A methionine, flanked on its helix by a histidine, an aspartate and a glycine, marks the site studied here on a bacterial thiamine pyrophosphate-binding protein. A second target helix contributes aliphatic side chains and two arginines. The binder is a helical, 63-residue minibinder. All structures and binding outcomes below are computed, and none is measured.

Target sequence: MMNRDDVLRTLAKHRTDELVLTTMSTAQEWPAYSQSEFDFNARGTGMGHLPDMGLGLAVACPQRKVLVLNGDGSMLMNLGVLVTIGNAAPRNLILFVFQNDMYEVTGGQPIPGKECVNFAVMAKGAGFPHVFEFDELSAFDKELPHILKLDGPVFVTVKAGPSGKPLSTKAVPVLAAARALRETLSKAHR

Starting binder sequence: MSKEMKKVLKKELKYYKGIDKEIAEMIQDALDNDDDDDDDGNKYMGAMLLAMADPDFLRKIMR

Each mutant is made from, and compared with, the best design so far, called the parent. Edits always refer to the binder.

The first mutant combines Asp29Gly and Met45Gln. Asp29 rests on target Leu175 and forms salt bridges with Arg179 and Arg182, while Met45 lies against target Ala178 and Arg179. The pair is predicted to be severely damaging, with no reliable binding mode. Lost charge pairing, a more flexible helix or reduced nonpolar contact could each contribute.

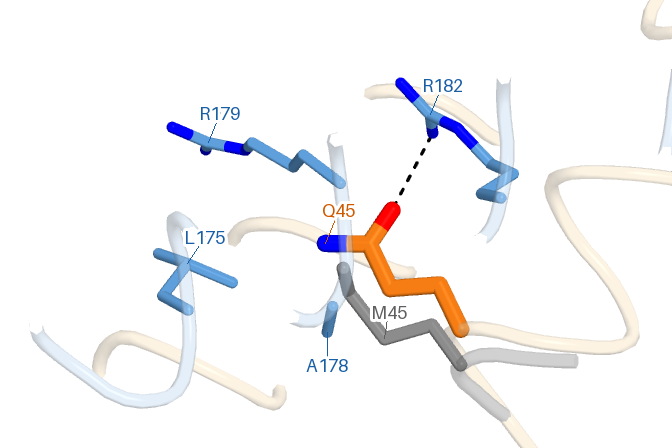
Met45Gln near target Ala178, Arg179 and Arg182, with the old side chain gray, the new one orange and target residues blue. The close-ups each come from a single predicted structure, whose polar contacts are dashed; the text follows the consensus of the predictions, so the two can differ.

Glu25Asp and Met48Lys alter a glutamate that grazes target Leu175 and a methionine seated on target Met53 and Leu57. This mutant is a far poorer predicted binder and cannot be placed with confidence. A charge on that nonpolar patch is the likelier cause.

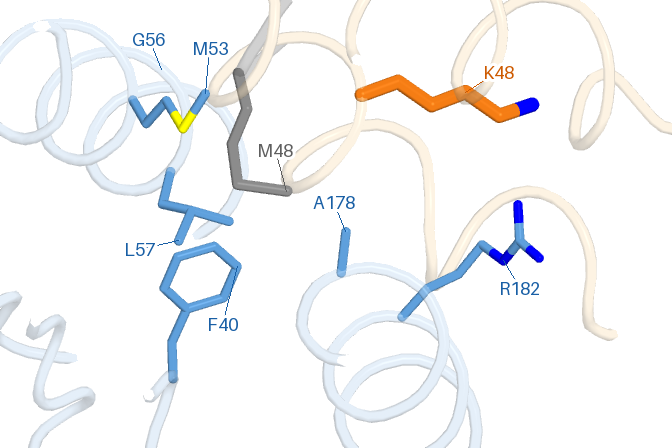
Met48Lys, overlaid on the parent's pose, near target Met53 and Leu57.

Glu22Asn comes with Met52Val. Glu22 only brushes the target around Gly44 and Val174, and Met52 contacts target His49 and Asp52. The mutant comes out ahead in the prediction and becomes the parent. Asn22 hydrogen-bonds to the backbone of target Gly44 and meets Val174, while Val52 adds target Met53 to the earlier contacts. Either shorter side chain may fit more snugly.

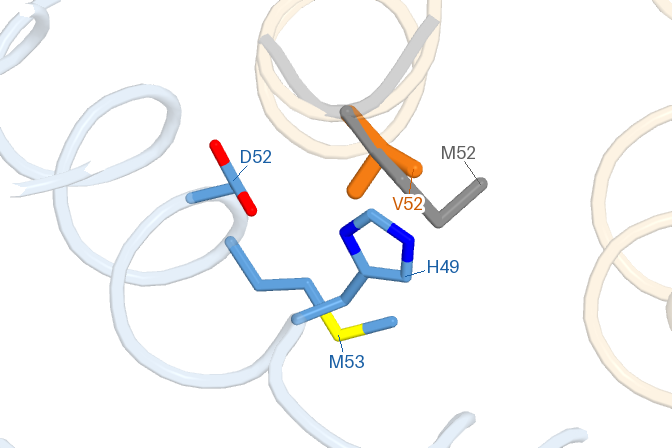
Met52Val with target His49, Asp52 and Met53.

Met26Leu, Asn33Leu, Asn42Ser and Ala47Ile follow. Met26 sits on target Met53, Val174 and Leu175, and Ala47 on target Gly56. Asn42 hydrogen-bonds to target Arg182, which Asn33 skims. A large predicted loss results, leaving no credible complex. Crowding by isoleucine or loss of the hydrogen bond may be responsible.

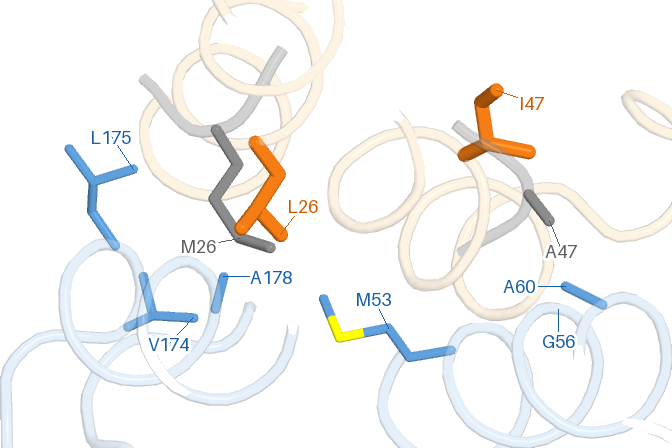
Met26Leu and Ala47Ile, overlaid on the parent's pose, near target Met53, Gly56 and Val174.

Asp20Glu and Asp29Glu lengthen two acids, the first just reaching target Gly46, the second contacting target Leu175 and pairing with Arg179. The mutant is far inferior by the score, and its placement is uncertain. Since charge is conserved, side-chain geometry probably matters at one or both positions.

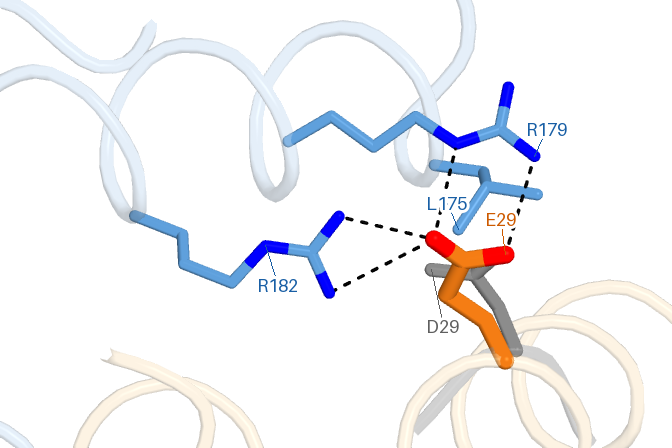
Asp29Glu with target Leu175, Arg179 and Arg182.

Asp29Glu recurs with Asp40Asn, Lys43Leu and Ala47Leu. Besides the salt bridge, these affect faint contacts of Asp40 and Lys43 with target Ser186 and Ala60, respectively, and the fit of Ala47 against target Gly56. The combination falls far behind in the prediction, without a dependable pose. Longer side chains at binder positions 29 and 47 are again suspects, though neither is tested alone.

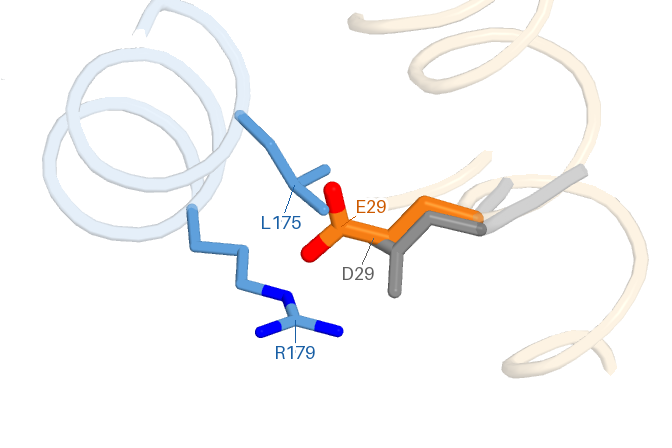
Asp29Glu, overlaid on the parent's pose, beside target Leu175 and Arg179.

Arg59Ile alone replaces an arginine lying against target Asn87 and Ala88. It is predicted to be advantageous and is kept. Ile59 retains the Ala88 contact, while binder Asp29, Met45 and Met62 gain packing against target Arg179, Leu181 and Ala60, respectively. A compact hydrophobic group plausibly suits the alanine better than a long, charged one.

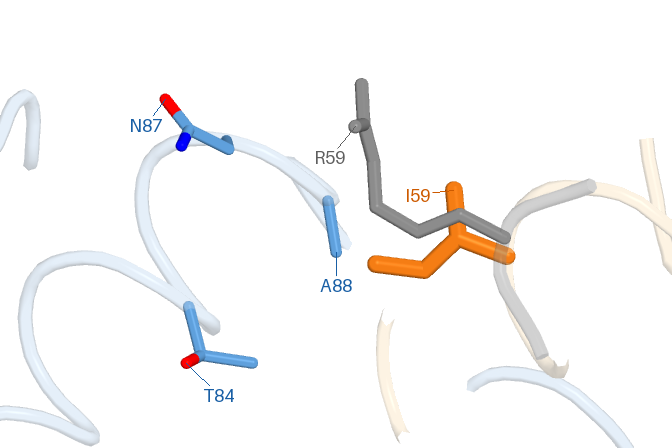
Arg59Ile with target Thr84, Asn87 and Ala88.

The next mutant carries Asp37Arg, Tyr44Phe, Ala51His and Val52Trp. Asp37 has no stable partner, and Tyr44 contacts target Ala60, Cys61 and Leu185 and hydrogen-bonds to His189. Ala51 grazes target Asp52 and Gly56, while Val52 sits on target His49, Asp52 and Met53. The predicted loss is large, and no convincing pose emerges. Rings at binder positions 51 and 52 may be too bulky.

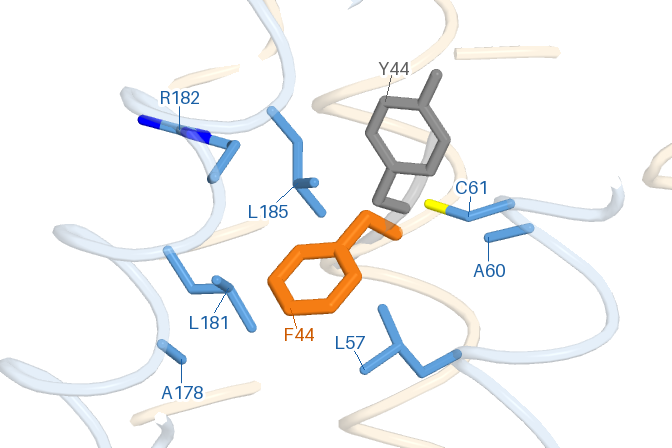
Tyr44Phe near target Ala60, Cys61 and Leu185.

Met26Ile, Ala47Gln, Ala51Lys and Leu58Ser change the methionine on target Val174, Leu175 and Ala178, plus three residues on or near target Gly56. This is a much poorer predicted binder, with no trustworthy placement. Helices can approach closely at a glycine, so long polar replacements for the alanines may lack room.

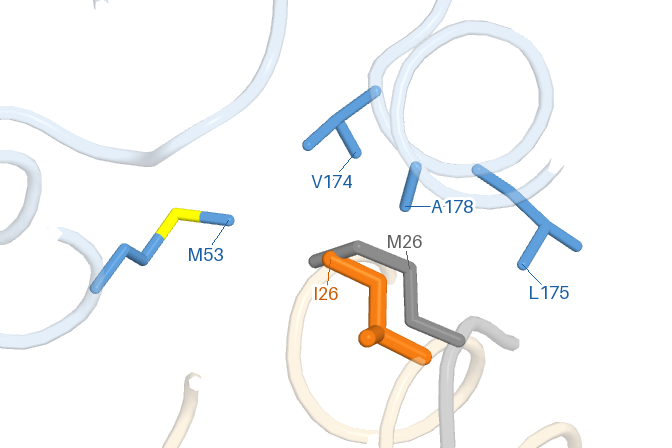
Met26Ile with target Met53, Val174, Leu175 and Ala178.

Tyr44Lys removes the ring that contacts target Ala60, Cys61, Leu185 and His189. The result is a predicted gain, and the edit carries forward. Lys44 keeps all these partners but His189, so that hydrogen bond appears dispensable. Binder Asn42 gains packing on target Arg182, while binder Met26 and Ala47 lose it on target Leu175 and Gly56. Lysine's methylenes may substitute for the ring, but the contacts do not clearly explain the gain.

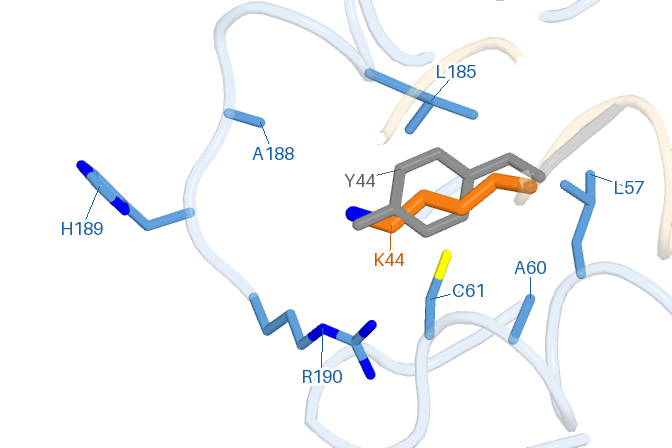
Tyr44Lys near target Ala60, Cys61, Leu185 and His189.

Asp39Glu, Pro55Ala, Leu58Ile and Arg63Glu arrive together. Asp39 hydrogen-bonds to target Ser186, Pro55 rests on target Thr84, and Leu58 and Arg63 skim target Gly56 and Ala88, respectively. By the score, the mutant is far inferior. Ala55 keeps its partner and Ile58 settles onto its own, but neither glutamate holds a contact, and binder Asp38 takes over the hydrogen bond. Binder Asn42 and Val52 lose packing on target Arg182 and Asp52, suggesting a shifted fit.

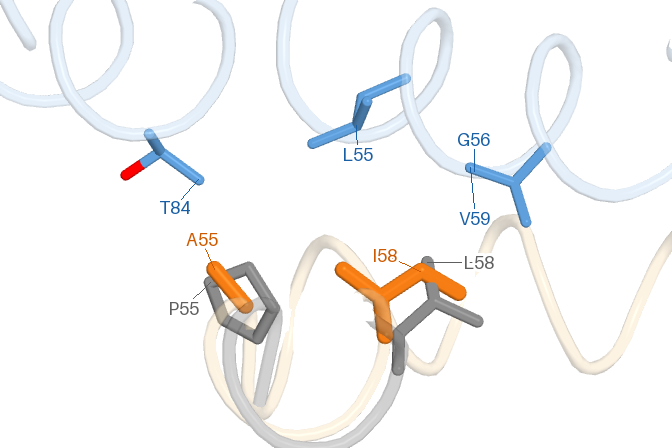
Leu58Ile and Pro55Ala near target Gly56, Val59 and Thr84.

Glu25Tyr and Val52Asn replace the glutamate bordering target Leu175 and the valine on target His49, Asp52 and Met53. Together they are predicted to be strongly damaging. Tyr25 remains peripheral, whereas Asn52 hydrogen-bonds to target His49 but gives up the other partners. The new bond probably fails to repay the lost packing.

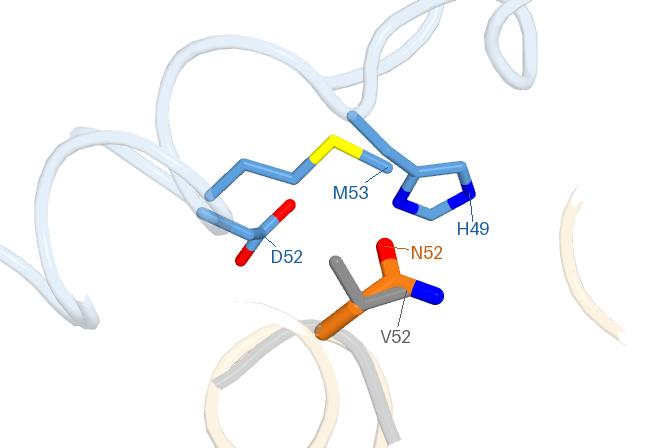
Val52Asn with target His49, Asp52 and Met53.

Ile59Arg reverts the isoleucine on target Ala88. It comes out behind in the prediction. Although Arg59 regains target Asn87, the result again suggests that nonpolar character matters more here than reach.

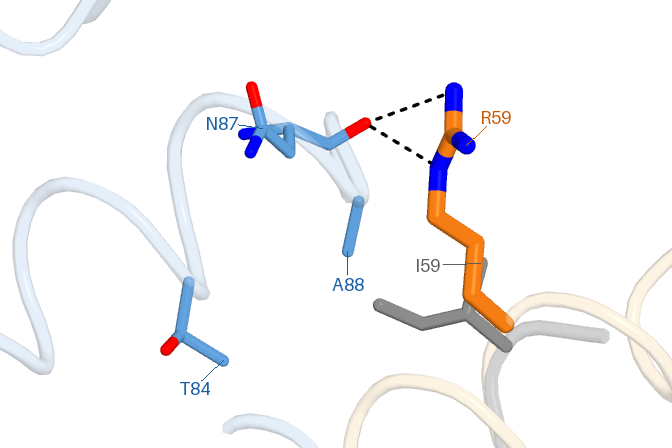
Ile59Arg with target Thr84, Asn87 and Ala88.

Val52Gly removes the side chain facing target His49, Asp52 and Met53. This single edit brings a large predicted loss, and the binder no longer docks reliably. Glycine probably leaves a gap and may also loosen the helix.

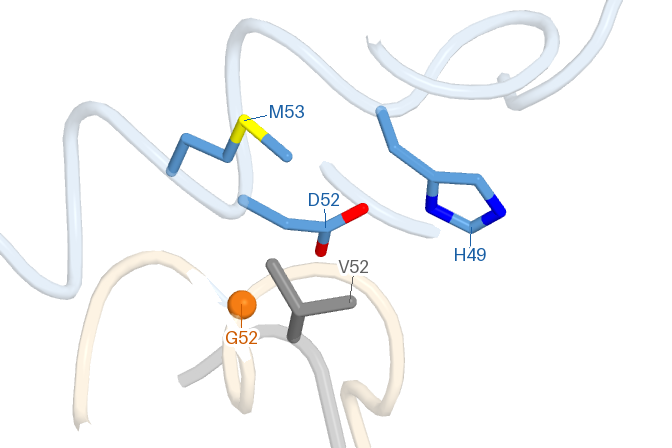
Val52Gly with target His49, Asp52 and Met53.

Glu12Arg, Asp40Glu, Ala51Gly and Met62Ser come next. Glu12 and Asp40 lack stable target contacts, Ala51 brushes target Asp52 and Gly56, and Met62 lies on target Val59 and Ala60. The mutant is a better predicted binder and becomes the parent. Arg12 stays off the interface and the other new residues touch it only lightly, but binder Asp20 and Leu58 now meet target Met47 and Val59. Smaller side chains may allow closer seating, though no single edit can be credited.

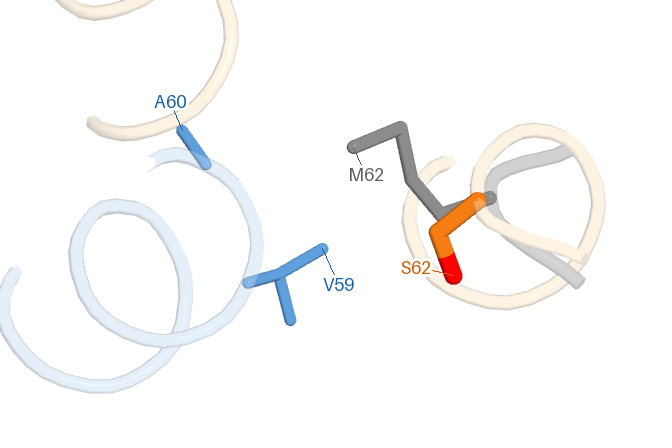
Met62Ser with target Val59 and Ala60.

Ser2Pro and Lys11Arg alter residues with no lasting target contact. They are predicted to be tolerated, with essentially no change, and the parent is retained. The replacements also stay clear of the target, which probably explains their neutrality.

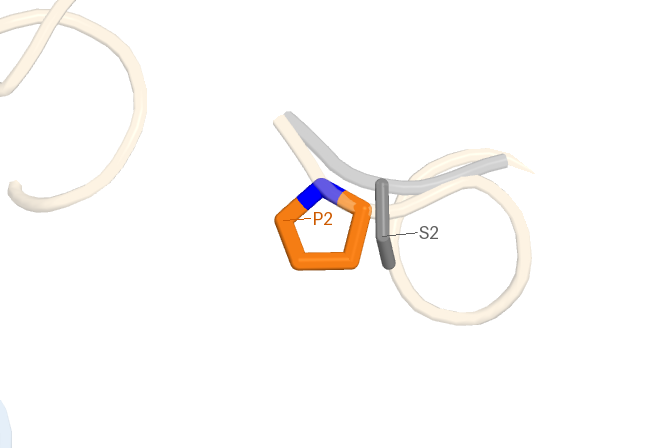
Ser2Pro, with no target residue close enough to draw.

The best design therefore carries Glu12Arg, Glu22Asn, Asp40Glu, Tyr44Lys, Ala51Gly, Met52Val, Arg59Ile and Met62Ser. It is a far better predicted binder than the starting design, and its interface is modelled with confidence.

Final binder sequence: MSKEMKKVLKKRLKYYKGIDKNIAEMIQDALDNDDDDDDEGNKKMGAMLLGVADPDFLIKISR

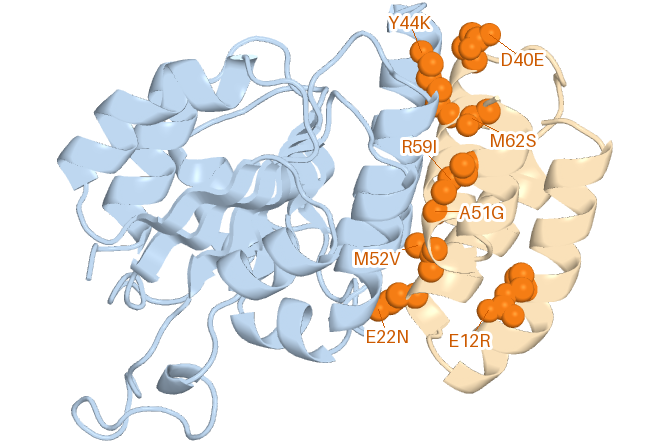
The final complex, with the target pale blue, the binder pale orange and side chains that differ from the start as orange spheres.

The predictions favor a nonpolar core in which binder Met26, Met45 and Met48 cover target Met53, Leu57, Val174, Ala178 and Leu181. Single edits support valine over glycine at binder position 52, isoleucine over arginine at 59, and lysine over tyrosine at 44. Around the core, the favored design uses short polar side chains: Asn22 for the backbone of target Gly44, Asp29 for target Arg179, and Asp39 for target Ser186. Combined edits give less certain guidance, but argue for keeping the core methionines and keeping binder positions 47 and 51 small near target Gly56. They also argue against a charge at binder position 48, a polar or very bulky residue at 52, and removing or lengthening the aspartate at 29.